The target was elongation factor P hydroxylase.

Target sequence: MSHAYQDLIKIFNDTFFAEYNTKLELGNDEPIYLPADDAVPYHRIVFARGFYASAMHEIAHWCVAGPQRRLLEDFGYWYEPDGRTEQVQAEFEKVEIRPQAYEWILSLSAGFPFTVSCDNLNGDFEPDRLAFMAKVHQEVVRIFEQGIPPRVEQLSQALREFYQVPELQLCQFEVK

Starting nanobody, numbered sequentially along the chain: EVQLVESGGGLVQAGGSLRLSCVASGIDVRDDYLAWYRQPPGNERDWVATIWGDDIDYADSVKGRFTVSRDNAKNTLYLQMNSLEPEDTATYYCWDLWDFIWGQGTLVTVSS

All structures and binding outcomes described here came from computation, and none was measured.

The first mutant, Trp98Leu + Asp99Leu, changed neighbouring CDR3 residues. Trp98 lay against target Val64 and Arg98, Asp99 hydrogen-bonded to the backbone of target Gln68, and their main chain paired with that of target Gly66 and Arg69. The mutant was predicted to be very harmful. It gave no reliable bound structure, but losing a broad ring and a polar anchor together may have unseated the loop.

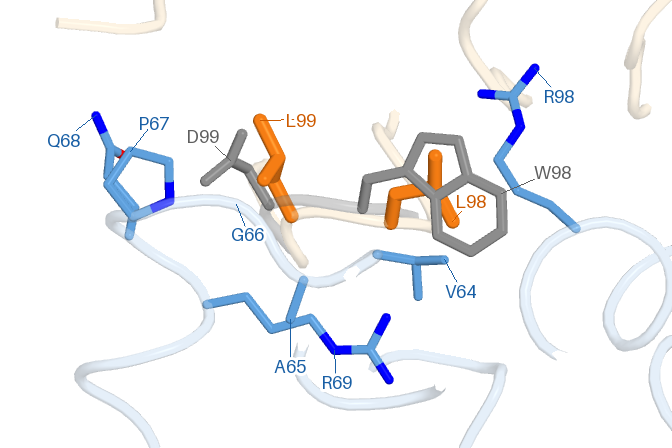
Trp98Leu + Asp99Leu is overlaid on the earlier pose near target Val64, Gly66, Gln68, Arg69 and Arg98, with old side chains gray, new ones orange and target residues blue. In every panel, a dashed line is a polar contact in that particular model; some don't hold up in repeat predictions, and the text doesn't count them.

Asp55Gln + Phe100Lys altered a CDR2 residue touching target Lys94 and a CDR3 ring resting on target Arg69 and Leu72. Together the swaps were predicted to weaken binding greatly, and the nanobody could not be placed with confidence. Electrostatics offered a possible reason, since an acid disappeared beside a lysine and a positive charge arrived beside an arginine.

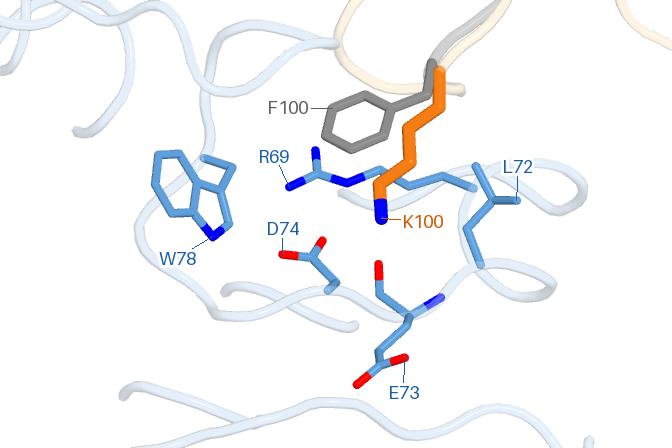
Phe100Lys is superimposed on the earlier pose beside target Arg69, Leu72 and Asp74.

In CDR1, Asp32Arg reversed the charge of a residue that only grazed target Arg98. This was predicted to be harmful. No dependable pose emerged, and so slight a contact explained little, though the new arginine may have repelled the target's.

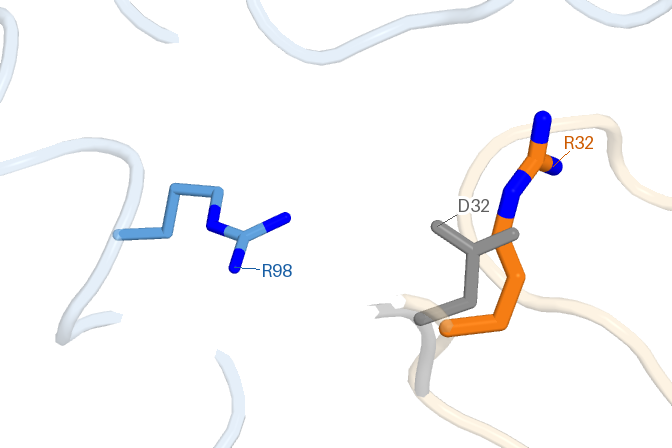
Asp32Arg is shown with target Arg98.

Tyr33Asp + Trp95Ile replaced a CDR1 ring lying on target Val95 and a CDR3 ring lying on target Pro81. Predicted binding weakened sharply, leaving the arrangement of the complex uncertain. These nonpolar target residues probably suited aromatic partners better than a carboxylate and a smaller branched chain, but the two effects could not be separated.

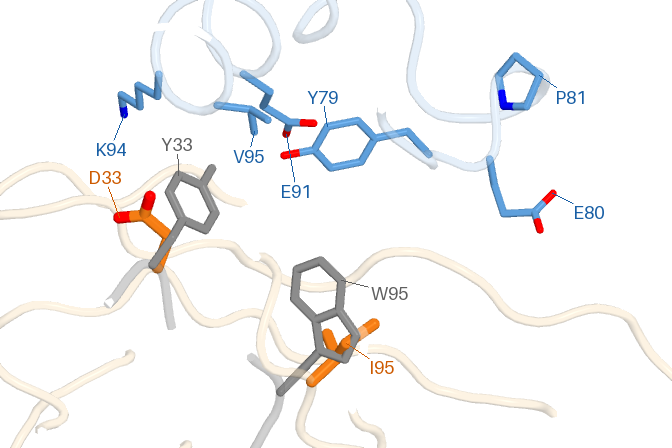
Tyr33Asp + Trp95Ile appears among target Pro81, Glu91, Lys94 and Val95.

Leu97Tyr changed a CDR3 residue whose side chain met target Val95 and whose backbone hydrogen-bonded to target Arg69. The swap was predicted to weaken binding. Without a trustworthy model the cause stayed open, although tyrosine's length and hydroxyl may have been hard to accommodate.

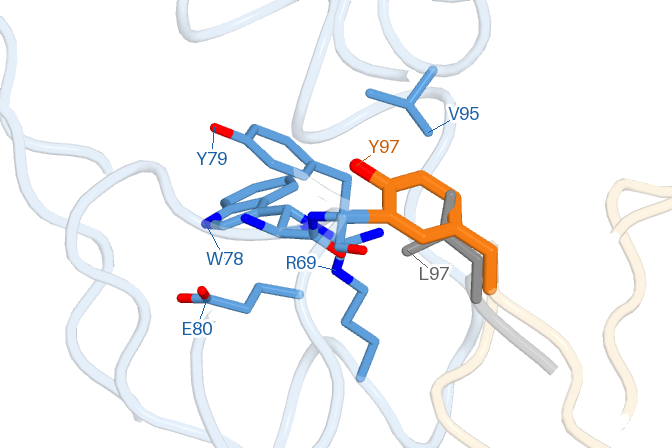
Leu97Tyr is drawn beside target Arg69, Tyr79 and Val95.

Still on the starting sequence, Tyr33Phe + Gly53His removed the hydroxyl from the ring on target Val95 and added a side chain at a CDR2 position with no consistent contact. The pair was predicted to be helpful and became the current lead. Phe33 touched target Lys94 as well as Val95, while His53 hydrogen-bonded to target Glu139 and Arg142 and leaned on the latter. Framework Trp47 also reached target Glu91. Either the new polar foothold or the more hydrophobic ring could have supplied the gain.

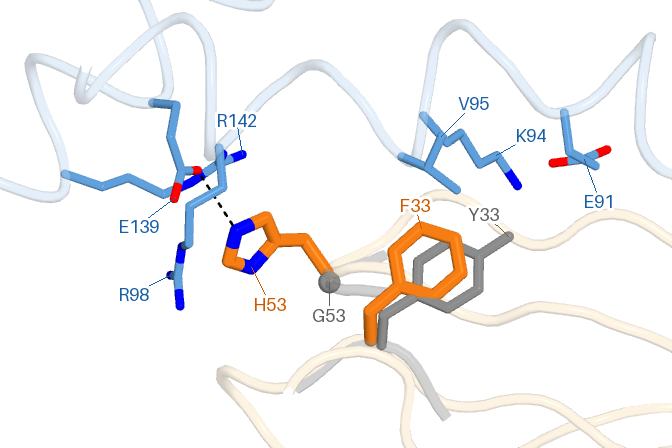
Tyr33Phe + Gly53His is shown with target Lys94, Val95, Glu139 and Arg142.

Phe100Ala cut away the CDR3 ring that, in the current lead, contacted target Arg69, Leu72 and Asp74. It was predicted to strengthen binding and was carried forward. Ala100 touched only target Arg69, so the contacts alone did not explain the improvement. Perhaps a small side chain let the loop settle more comfortably against this largely charged patch.

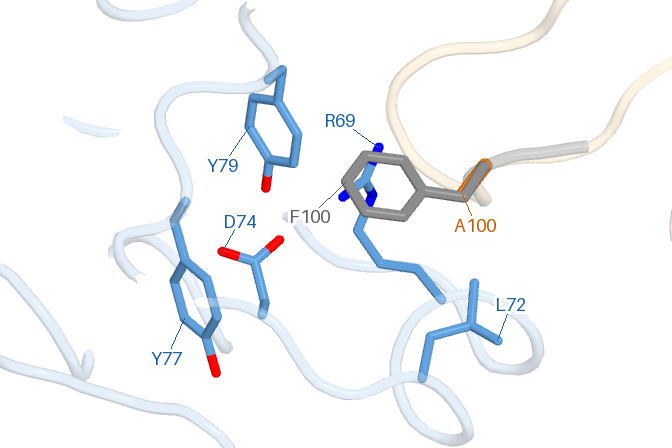
Phe100Ala appears next to target Arg69, Leu72 and Asp74.

Next came Asp55Thr + Ala100Met. Binder Asp55 by now formed a salt bridge with target Lys94, and Ala100 sat on target Arg69. The combination was predicted to be very harmful. Thr55 scarcely reached the lysine, and although Met100 added contact with target Trp78, binder Asp99 lost its main-chain hydrogen bond to target Arg69. The missing charge pair and a loop displaced by extra bulk were both plausible causes.

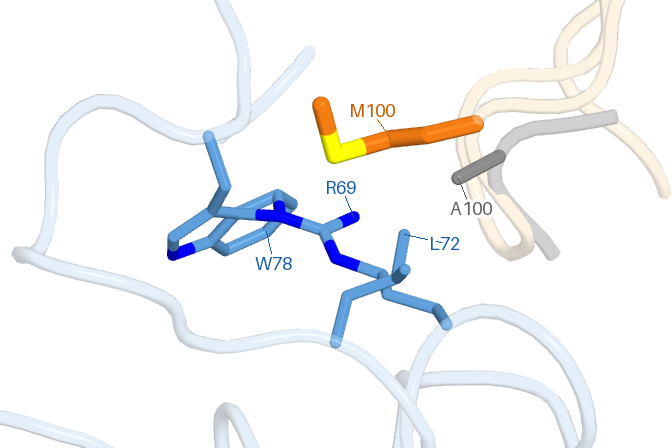
Ala100Met is drawn with target Arg69, Leu72 and Trp78.

Leu97His put a polar ring in place of the leucine that lay against target Tyr79 and Val95. This mutant was predicted to weaken binding severely. His97 kept the backbone bond to target Arg69 and the contact with Val95, but traded packing against target Tyr79 for a hydrogen bond to the backbone of target Tyr77. In this setting, that bond may not have repaid the cost of burying a polar group.

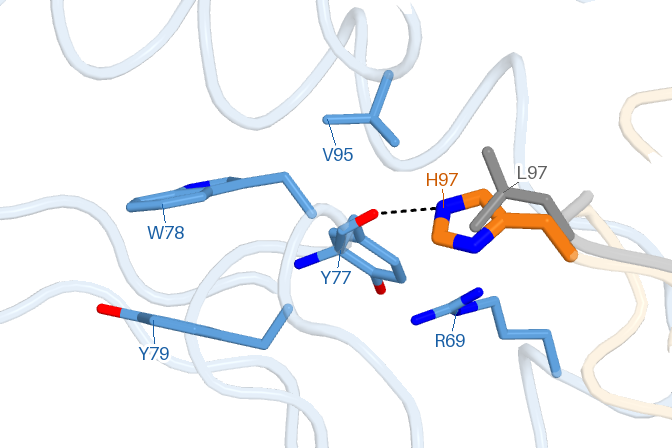
Leu97His is shown among target Arg69, Tyr77, Tyr79 and Val95.

Phe33Asp + Trp52Gln exchanged the ring on target Lys94 and Val95, along with the CDR2 indole on target Arg98 and Glu139. The prediction was a large loss of binding, with no well-defined complex. Smaller polar residues presumably could not replace the flat surfaces these rings offered, though neither swap was tested alone.

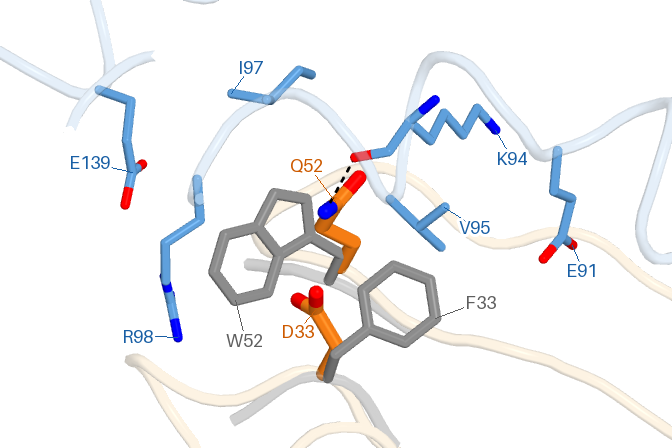
Phe33Asp + Trp52Gln appears with target Lys94, Val95, Arg98 and Glu139.

Leu97Phe returned to the leucine beside target Tyr79 and Val95. It was predicted to be harmless but no real gain, so the current lead kept leucine. Phe97 preserved the same contacts, and binder Trp98 picked up a backbone hydrogen bond to target Arg69 and contact with Val95. The site apparently had room for a ring, suggesting that the earlier trouble with tyrosine and histidine involved their polar groups.

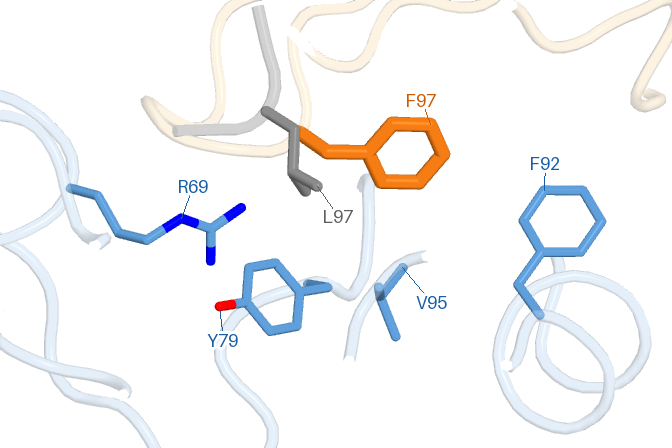
Leu97Phe is drawn near target Arg69, Tyr79, Phe92 and Val95.

In CDR2, Asp57Leu replaced an acid that was salt-bridged to target Lys94. The swap was predicted to be harmful. Leu57 merely brushed target Ala90, Glu91 and Lys94, while binder Trp98 gained contact with target Pro99. Most likely a useful polar interaction had been given up for little packing in return.

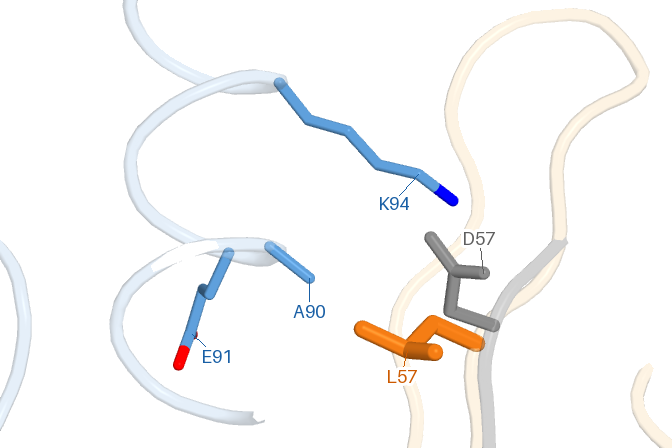
Asp57Leu is shown beside target Ala90, Glu91 and Lys94.

Asp57Ser + Leu97His changed both that partner of target Lys94 and the leucine on target Tyr79 and Val95. This mutant was predicted to strengthen binding and became the current lead. Ser57 hydrogen-bonded to target Glu91 and Lys94, and His97 now bonded to the backbone of target Trp78. Elsewhere, binder Phe33 reached target Phe92, framework Trp47 met target Val88, and framework Arg45 formed a salt bridge with target Asp82.

Since Leu97His alone had been predicted to be very harmful, the serine made the difference between those two mutants. A neutral hydroxyl could engage both target charges, whereas aspartate probably repelled the glutamate, and relieving that may have let the interface reseat. Whether histidine was any better than leucine alongside the serine remained untested.

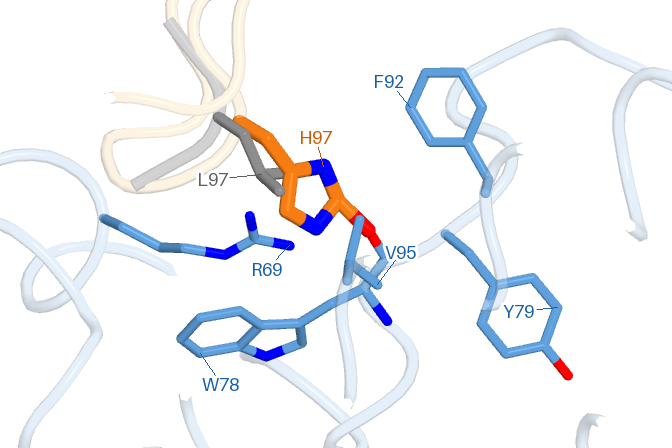
Leu97His appears with target Arg69, Trp78, Phe92 and Val95.

Asp99Pro + Ala100Val revisited CDR3, where Asp99 hydrogen-bonded to the backbone of target Gln68 and Arg69, and Ala100 touched that arginine. The pair was predicted to be very harmful, and no convincing bound position was found. Proline lacks both an amide hydrogen and a carboxylate, so it could have disrupted this network, while the branched valine may have added crowding.

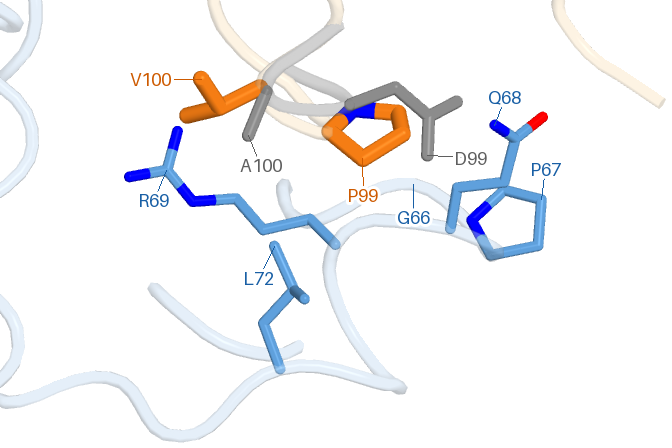
Asp99Pro + Ala100Val is overlaid on the earlier pose near target Gly66, Gln68 and Arg69.

Both swaps in Thr50Val + Trp52Tyr fell in CDR2. Thr50 hydrogen-bonded to target Glu91 and touched Phe92, while Trp52 covered target Arg98 and Glu139. Binding was predicted to weaken greatly. Val50 hardly met the glutamate, although Tyr52 hydrogen-bonded to target Arg98 and Glu139. Binder Asp31 lost its salt bridge to target Arg98, and binder Val2 and Phe33 lost their packing against target Gln68 and Phe92, respectively. The tyrosine's new bonds seemingly could not offset the missing threonine hydroxyl and the wider loosening.

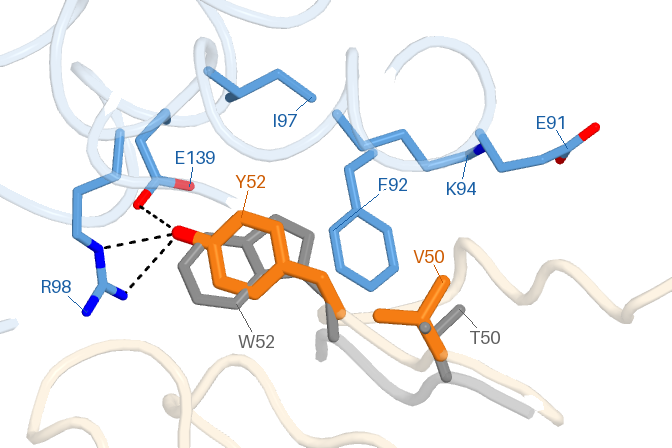
Thr50Val + Trp52Tyr is drawn with target Glu91, Phe92, Arg98 and Glu139.

His53Tyr + Asp55Thr altered the histidine engaging target Glu139 and Arg142 and the acid paired with target Lys94. It was predicted to be harmful. Tyr53 retained the histidine's partners and also hydrogen-bonded to target Arg98, but Thr55 made only glancing contact with the lysine. The salt bridge from binder Asp31 to target Arg98 vanished, as did the packing of binder Tyr37 on target Pro81 and binder Asp99 on target Gln68. The lost charge pairs may have outweighed the added bond.

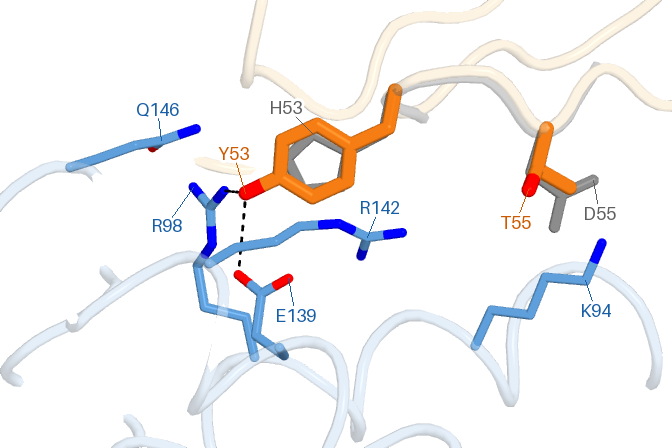
His53Tyr + Asp55Thr is shown near target Lys94, Arg98, Glu139 and Arg142.

The best design overall carried Tyr33Phe + Gly53His + Asp57Ser + Leu97His + Phe100Ala. It was predicted to bind far better than the starting nanobody, with moderate confidence in the modelled interface.

Final sequence: EVQLVESGGGLVQAGGSLRLSCVASGIDVRDDFLAWYRQPPGNERDWVATIWHDDISYADSVKGRFTVSRDNAKNTLYLQMNSLEPEDTATYYCWDHWDAIWGQGTLVTVSS

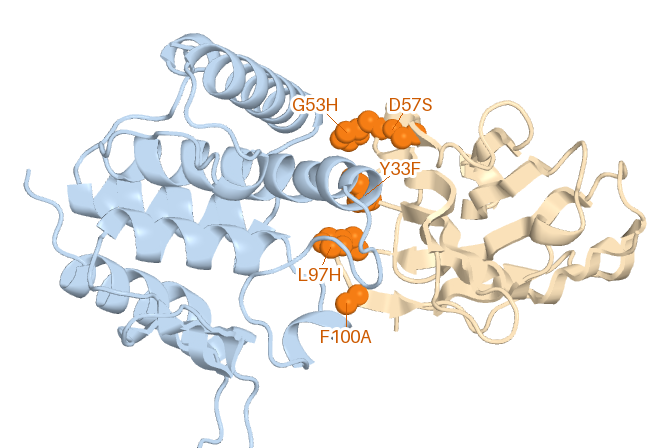
The final complex is shown with the target pale blue, the binder pale orange and the side chains that differ from the start as orange spheres.

Taken together, the predictions favored aromatic packing surrounded by well-matched polar groups. Binder Phe33, Trp52 and Trp98 covered the helical target surface around Phe92, Val95 and Arg98, supported by framework Trp47, while binder Tyr37, Trp95 and Trp102 gathered at target Pro81. In CDR2, the preferred set was Thr50 and Ser57 offering hydroxyls to target Glu91, Asp55 pairing with target Lys94, and His53 reaching target Glu139 and Arg142. Binder Asp31 supplied an acid for target Arg98. In CDR3, the predictions favored keeping Trp98 and Asp99 bonded to the target backbone from Gly66 to Arg69, followed by a small Ala100. Binder position 97 depended on context, accepting leucine or phenylalanine, but histidine only in the company of Ser57.

The predictions argued against arginine at binder position 32, leucine at 57 and tyrosine at 97. On the less direct evidence of paired swaps, they also disfavored stripping out the central aromatics, removing the acid at 55, or replacing Asp99. New contacts alone were a poor guide, as several mutants gained them while losing established salt bridges or backbone bonds and were predicted to bind more weakly.